Mutations at the interface of a nanobody with a DM13 domain-containing protein

The binder, a nanobody, covers a patch of aliphatic and aromatic side chains on the strands and loops of its target, bordered by a polar loop. The target is a DM13 domain-containing protein from Tylenchomorpha, and the sequence may represent a single domain. All structures and outcomes here are computed predictions, and none has been measured.

Target sequence: MLQSGPIKVLDTKTIEVTEFTFLSDNLPAWFMVGKEIMPNAKGHIVPIFDKINKSFNCDSLREYHNETVTLRLPDPFDIKDVFWFAIFSIPRNIPLSHIYLPYNDMQLPPDLVNLQTPQCIWRRNIA

Starting nanobody: DVQLVESGGGLVQPGGSLRLSCAASESIVRKNSMAWYRQGPGEQRELVAVILKSGRRIYADSVKGRFTISRDNAKNMVYLLMSNLRPEDTAVYYCNRLDKGPWGQGTQVTVSS

Numbering runs sequentially along each chain and follows no antibody scheme. At the start, the nanobody's CDR2, CDR3 and nearby framework lie over target Ile37, Phe83 and Tyr100, while CDR1 and CDR2 reach target Tyr103, Asn104 and Asp105. Every mutation is in the binder. Each trial is built on and compared with the reference, the best design so far.

Trial 1. Val50 to Thr and Tyr59 to Asn in CDR2 accompany Leu98 to Thr in CDR3. Val50 rests on target Ile37 and Phe83, Tyr59 grazes Ile37, and Leu98 meets Phe83 and Tyr100. The calculation strongly disfavors the combination, and no reliable pose emerges. Polar groups may suit this hydrophobic patch poorly, but the three effects cannot be separated.

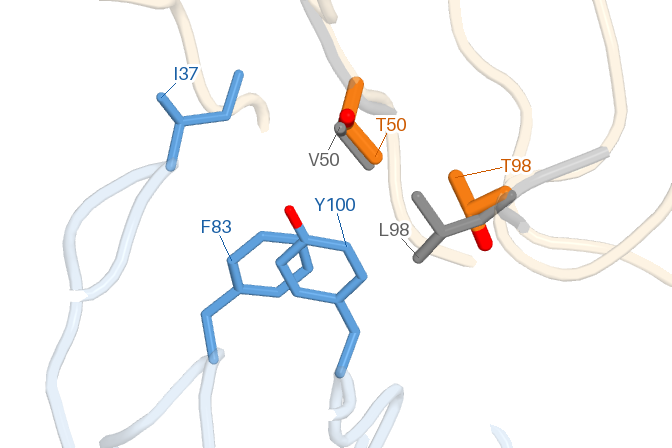
Leu98 to Thr and Val50 to Thr, laid onto the earlier pose, with old side chains gray, new ones orange, and target Ile37, Phe83 and Tyr100 blue. Dashes in these pictures mark polar contacts in a single prediction; only those that persist from model to model count as bonds in the text.

Trial 2. Arg30 to Ser shortens a CDR1 residue that has no steady contact with the target. The calculation is indifferent, and the reference stands. Serine makes no lasting contact either, so this position probably lies outside the interface.

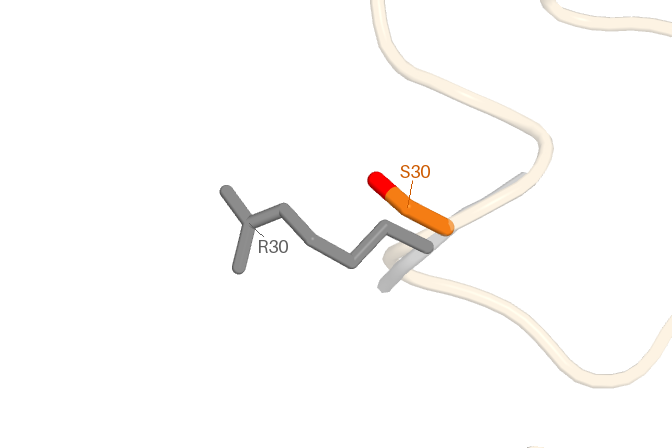
Arg30 to Ser, with no target residue near enough to draw.

Trial 3. The mutations are Lys53 to Leu and Arg56 to Phe in CDR2, and Leu98 to Tyr. Lys53 lies against target Asp105 and makes a backbone hydrogen bond to it, Arg56 hydrogen-bonds to Tyr103, and Leu98 touches Phe83 and Tyr100. This set is heavily disfavored, and its placement is uncertain. Removing two positive charges near the polar loop could be responsible, as could the added bulk at position 98.

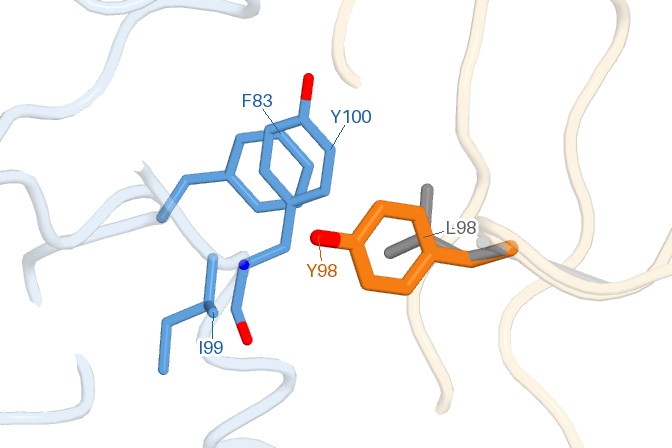
Leu98 to Tyr, laid onto the earlier pose, beside target Phe83, Ile99 and Tyr100.

Trial 4. Arg57 to Thr replaces a CDR2 residue with no consistent target contact. The result is level with the reference, which is retained. Thr57 also stays clear of the target. Binder Ser54 gains a backbone hydrogen bond to target Asp105 and binder Leu98 reaches Pro102, but neither brings a predicted benefit.

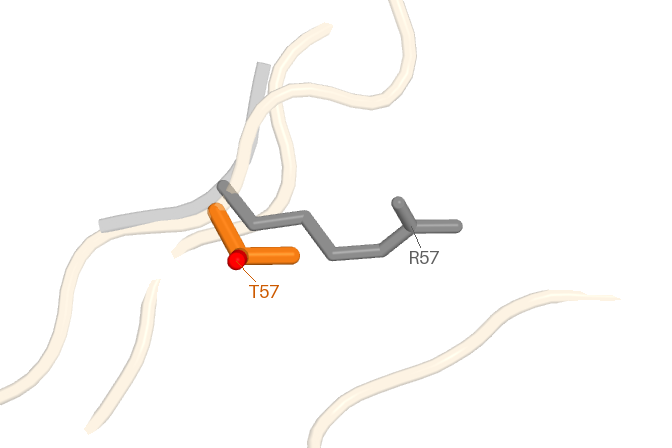
Arg57 to Thr, with no target residue within drawing range.

Trial 5. Ser54 to Gly removes a CDR2 side chain that rests against target Asn104. The calculation has no preference, so serine stays. Glycine only brushes target Asn104 and Asp105, suggesting that the serine contact contributes little.

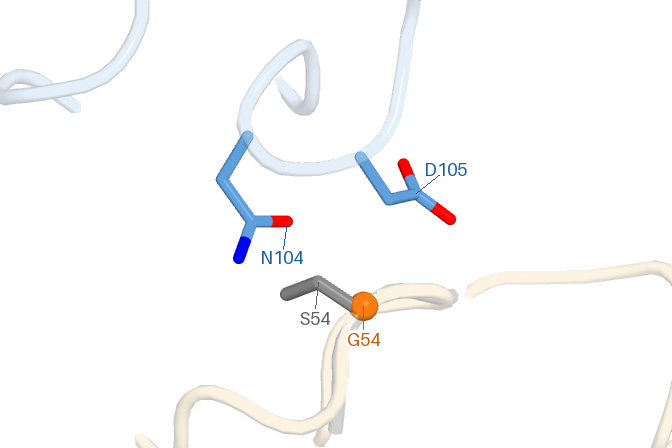
Ser54 to Gly, next to target Asn104 and Asp105.

Trial 6. Ser33 to Gln in CDR1 is combined with Leu98 to Phe and Asp99 to Thr in CDR3. Ser33 hydrogen-bonds to target Asp105, Leu98 contacts Phe83 and Tyr100, and Asp99 lies against Tyr100. The variant is disfavored by a wide margin and cannot be placed with confidence. Both CDR3 contacts with target Tyr100 change at once, which may matter, although no mutation is isolated.

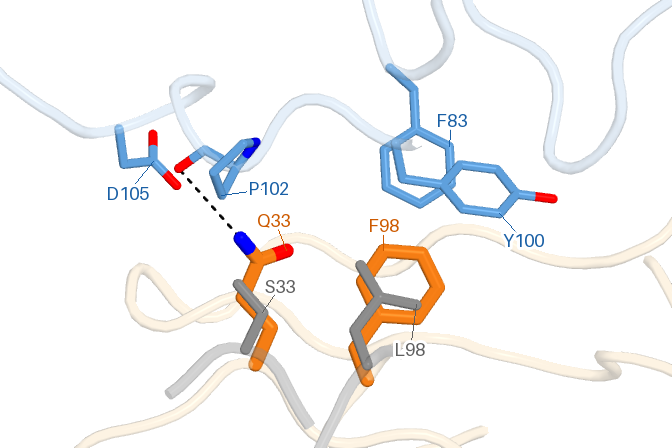
Leu98 to Phe and Ser33 to Gln, with target Phe83, Tyr100, Pro102 and Asp105.

Trial 7. Ser54 to Asp puts a negative charge where serine meets target Asn104. It is neither favored nor disfavored, and is not kept. Aspartate preserves the contact. With glycine also tolerated, this position seems to ask little of its side chain.

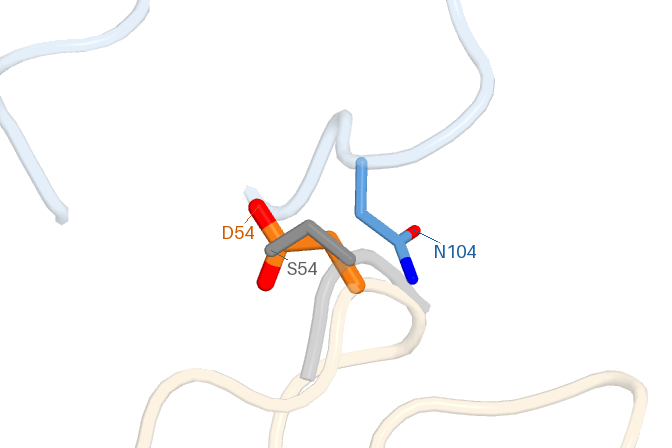
Ser54 to Asp, beside target Asn104.

Trial 8. Leu52 to Trp enlarges a CDR2 residue seated against target Phe83 and Tyr103. The calculation disfavors it, and leucine remains. Tryptophan keeps target Phe83 and exchanges Tyr103 for Pro102 and Asn104, while binder Ser54 adds a backbone hydrogen bond to Asp105. The rigid indole probably fits this space less well than leucine despite its larger surface.

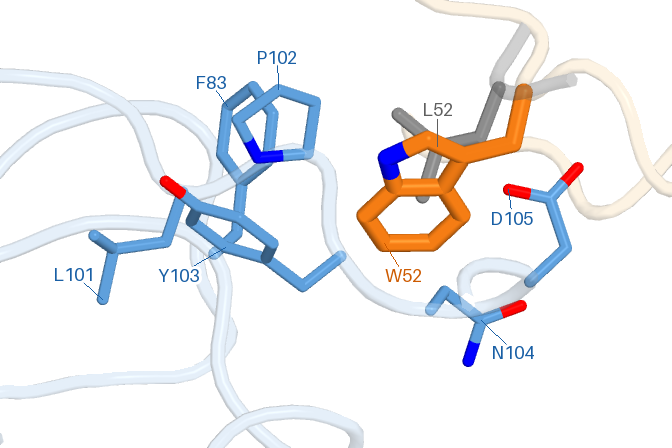
Leu52 to Trp, with target Phe83 and the stretch from Leu101 to Asp105.

Trial 9. Asp99 to Pro alters a CDR3 residue that lies against target Tyr100. This mutation alone is strongly disfavored, leaving no dependable pose. Proline removes the carboxylate and the backbone NH and restricts the loop, any of which could disturb the approach to the target tyrosine.

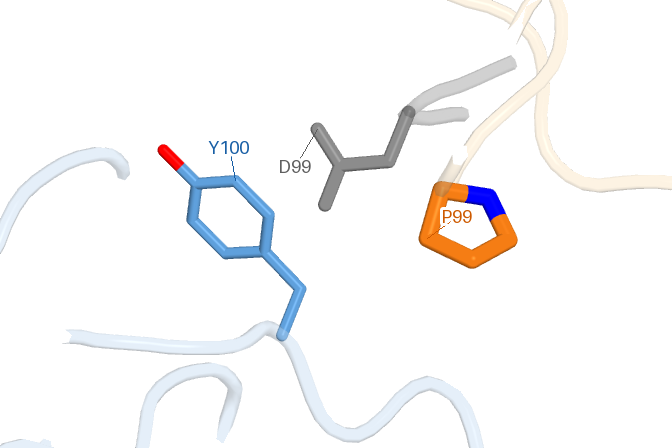
Asp99 to Pro, near target Tyr100.

Trial 10. Leu52 to Ile and Ile58 to Thr in CDR2 are joined by Leu98 to Ile. All three original residues touch target Phe83; Leu52 also meets Tyr103, Ile58 meets Ile37, and Leu98 meets Tyr100. The calculation weighs heavily against the set, and the binding mode is unresolved. These modest changes may together spoil the fit around target Phe83, but their individual costs are unknown.

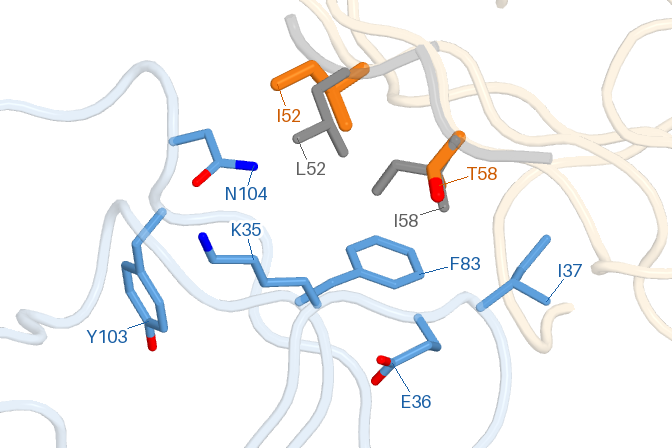
Ile58 to Thr and Leu52 to Ile, with target Lys35, Glu36, Ile37, Phe83, Tyr103 and Asn104.

Trial 11. Asp99 to Phe offers an aromatic ring where aspartate contacts target Tyr100. The variant is disfavored and set aside. Phenylalanine touches target Tyr100 and Pro102, and binder Ser33 gains a backbone hydrogen bond to Asp105. However, binder Leu47 and Leu98 lose Tyr100, and Val50 loses Ile37. The ring appears to gain its contacts at its neighbors' expense; like the proline result, this is consistent with a preference for a small polar residue.

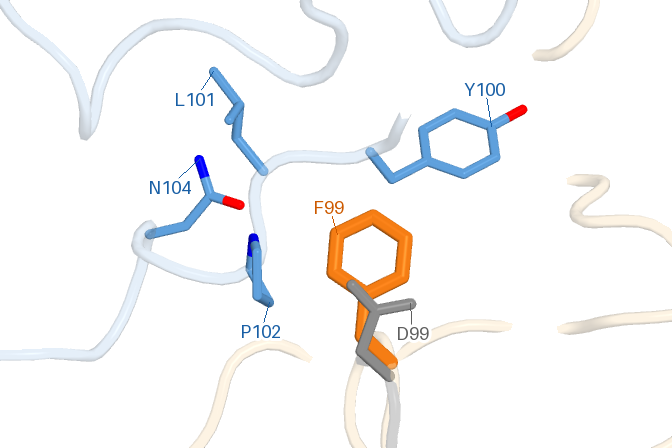
Asp99 to Phe, with the old binder laid onto the new pose, near target Tyr100, Leu101, Pro102 and Asn104.

Trial 12. The mutations are Arg56 to Leu, Tyr59 to Trp and Asp99 to Tyr. Arg56 hydrogen-bonds to target Tyr103, Tyr59 skims Ile37, and Asp99 rests on Tyr100. The combination is sharply disfavored, with no trustworthy arrangement of the complex. An aromatic residue at position 99 is already costly in trial 11, and losing the arginine's hydrogen bond may add to that.

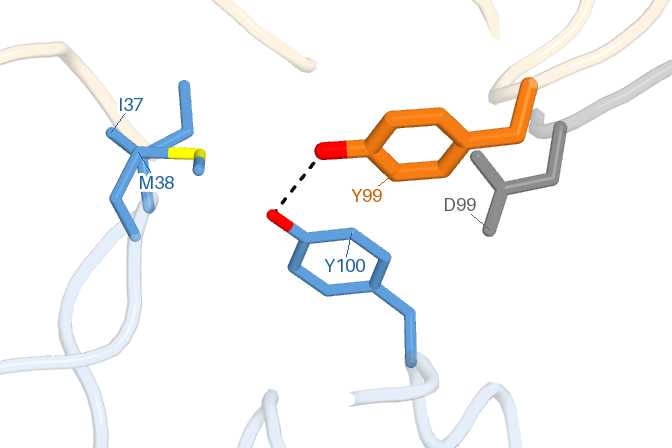
Asp99 to Tyr, with target Ile37, Met38 and Tyr100.

Trial 13. Ser33 to Asp changes the CDR1 residue that hydrogen-bonds to target Asp105. The calculation favors it, and it becomes the reference. Asp33 has no steady target contact, and the pose shifts. Binder Leu47 exchanges target Tyr100 for Met38, Leu52 gains Tyr100, Ser54 gains Pro102, and both Val50 and Leu98 lose Phe83. Repulsion from target Asp105 may steer the nanobody into a better overall position, though the contacts alone do not explain the gain.

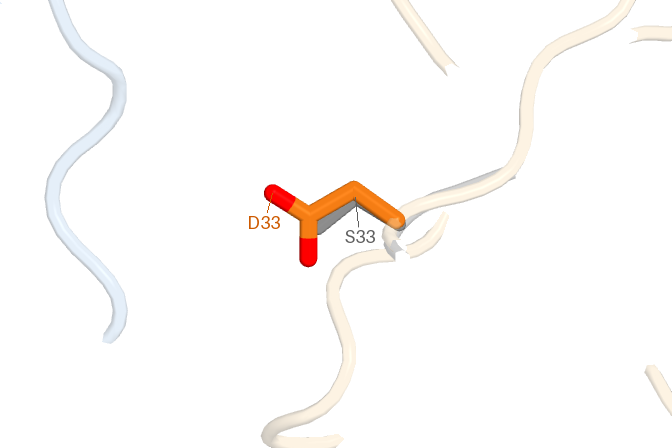
Ser33 to Asp, with the old binder laid onto the new pose and no target residue close enough to show.

Trial 14. Val50 to Leu lengthens a CDR2 side chain that now touches only target Ile37. This mutation is favored and carried forward alongside Asp33. Leucine contacts target Tyr100 instead, while binder framework residue Ala60 loses Ile37. In the shifted pose, the longer side chain plausibly fills space beside the tyrosine ring that valine cannot reach.

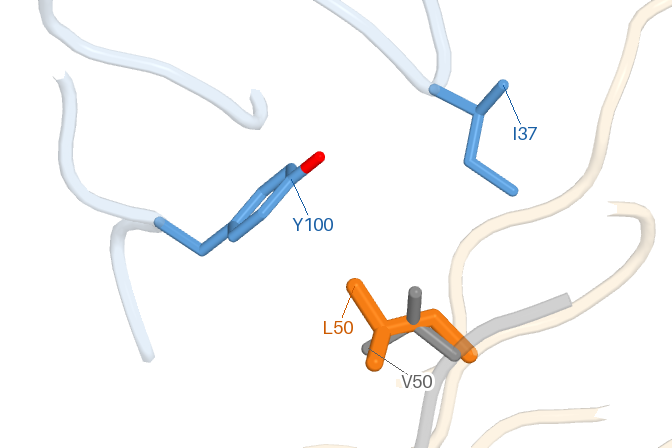
Val50 to Leu, with target Ile37 and Tyr100.

Trial 15. Tyr59 to Val removes a ring that makes only glancing contact with target Ile37. The calculation rates the two designs about equally, so tyrosine stays. Valine is just as marginal a contact, and binder Ile58 trades target Tyr100 for Glu36. The side chain at position 59 seems peripheral.

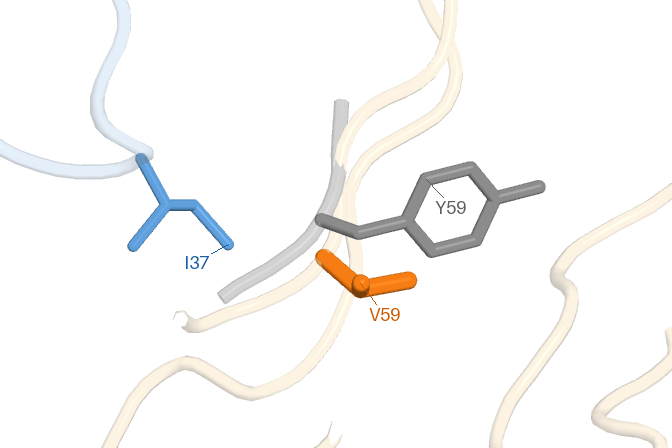
Tyr59 to Val, near target Ile37.

Trial 16. Three CDR2 mutations come together: Leu50 to Val, Arg57 to Thr and Ile58 to Asn. Leu50 touches target Tyr100, Arg57 grazes Phe83, and Ile58 lies against Ile37, Phe83 and Tyr100. The set is favored by the calculation and becomes the reference. Asn58 keeps target Ile37 and Phe83 and hydrogen-bonds to the backbone of Lys35 and Glu36. Val50 meets Ile37 and Phe83, while Thr57 remains marginal. Binder Leu52 regains target Phe83, and Asp99 forms hydrogen bonds to His98 and Tyr100. Binder Ser54 and Arg56 lose Pro102, and Arg56 loses a bond to the Lys80 backbone. The new hydrogen bonds are a plausible source of the gain, but this trial cannot apportion it.

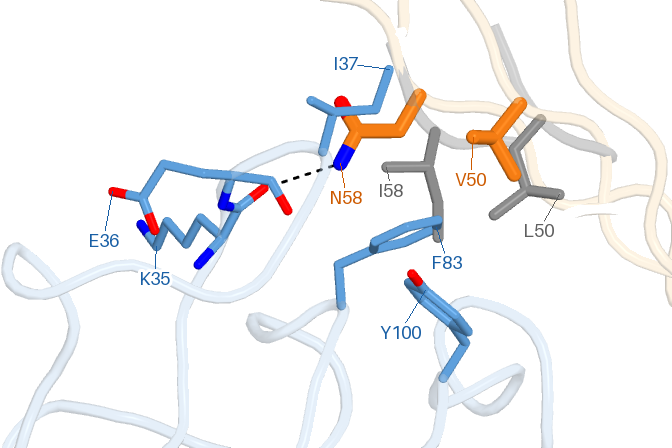
Ile58 to Asn and Leu50 to Val, with target Lys35, Glu36, Ile37, Phe83 and Tyr100.

Trial 17. Asn58 to Ile replaces the amide that bonds to the backbone of target Lys35 and Glu36 and rests on Ile37 and Phe83. The reversal is strongly disfavored, so asparagine stays. Isoleucine touches target Ile37, Phe83 and Tyr100 but cannot make those bonds. Binder Val50 and Leu52 lose Phe83, and Asp99 loses its bond to target His98. New contacts from binder Ser54 to Pro102, and from Arg56 to the Lys80 and Tyr103 backbone, do not compensate. This isolates Asn58 as important in this background, probably because its bonds position the rest of the interface.

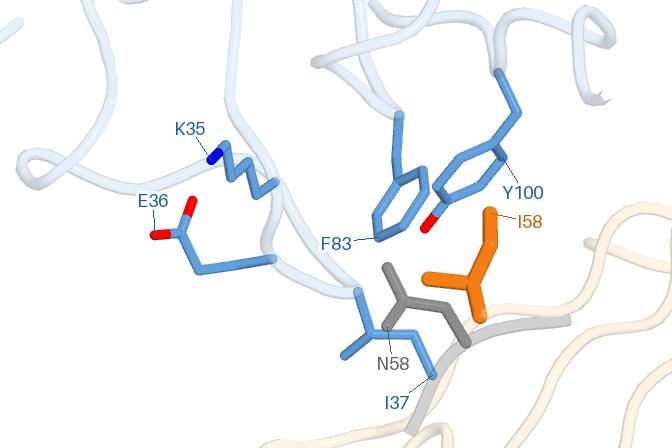
Asn58 to Ile, with target Lys35, Glu36, Ile37, Phe83 and Tyr100.

Trial 18. Leu52 to Gly deletes a side chain that contacts target Phe83, Tyr100 and Pro102. The calculation disfavors this by a large margin. Glycine makes no steady contact, and binder Asp99 loses its hydrogen bond to target Tyr100. Together with the tryptophan result, this suggests a space best filled by a medium-sized hydrophobic residue.

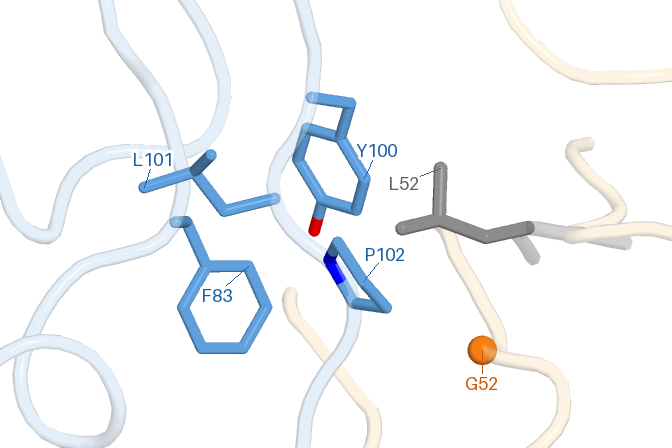
Leu52 to Gly, with target Phe83, Tyr100, Leu101 and Pro102.

The best design is that of trial 16, which differs from the start by Ser33 to Asp, Arg57 to Thr and Ile58 to Asn. The calculation strongly favors it over the starting nanobody, and its interface is predicted with confidence.

Final nanobody: DVQLVESGGGLVQPGGSLRLSCAASESIVRKNDMAWYRQGPGEQRELVAVILKSGRTNYADSVKGRFTISRDNAKNMVYLLMSNLRPEDTAVYYCNRLDKGPWGQGTQVTVSS

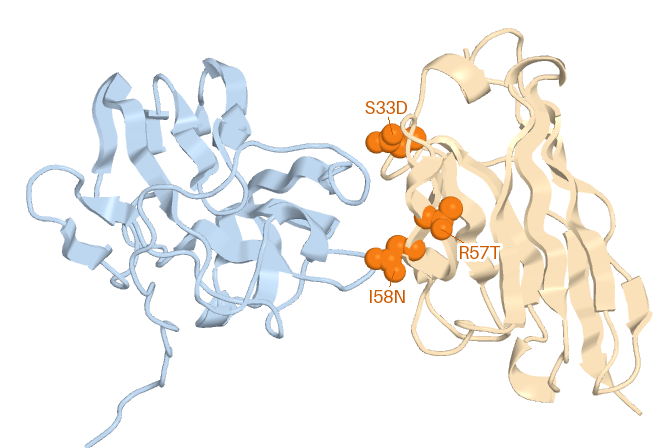
The whole final complex, with the target pale blue, the binder pale orange, and side chains that differ from the start as orange spheres.

The predictions favor a binder that covers target Ile37, Phe83 and Tyr100 with aliphatic side chains. Binder Leu47 and Leu98 provide these, as do a valine or leucine at position 50, depending on the pose, and Leu52, whose size appears to matter. Polar groups anchor the edges: binder Asn58 bonds to the backbone of target Lys35 and Glu36, Arg56 to the backbone of Val82 and Leu101, and Asp99 to target His98 and Tyr100. Aspartate is preferred to serine at binder position 33 despite making no steady contact, while positions 30, 54, 57 and 59 tolerate the substitutions tried singly. The predictions argue against glycine or tryptophan at 52, proline or an aromatic ring at 99, and isoleucine in place of Asn58. Every combination that alters binder Leu98 is also disfavored, although its own share is never isolated.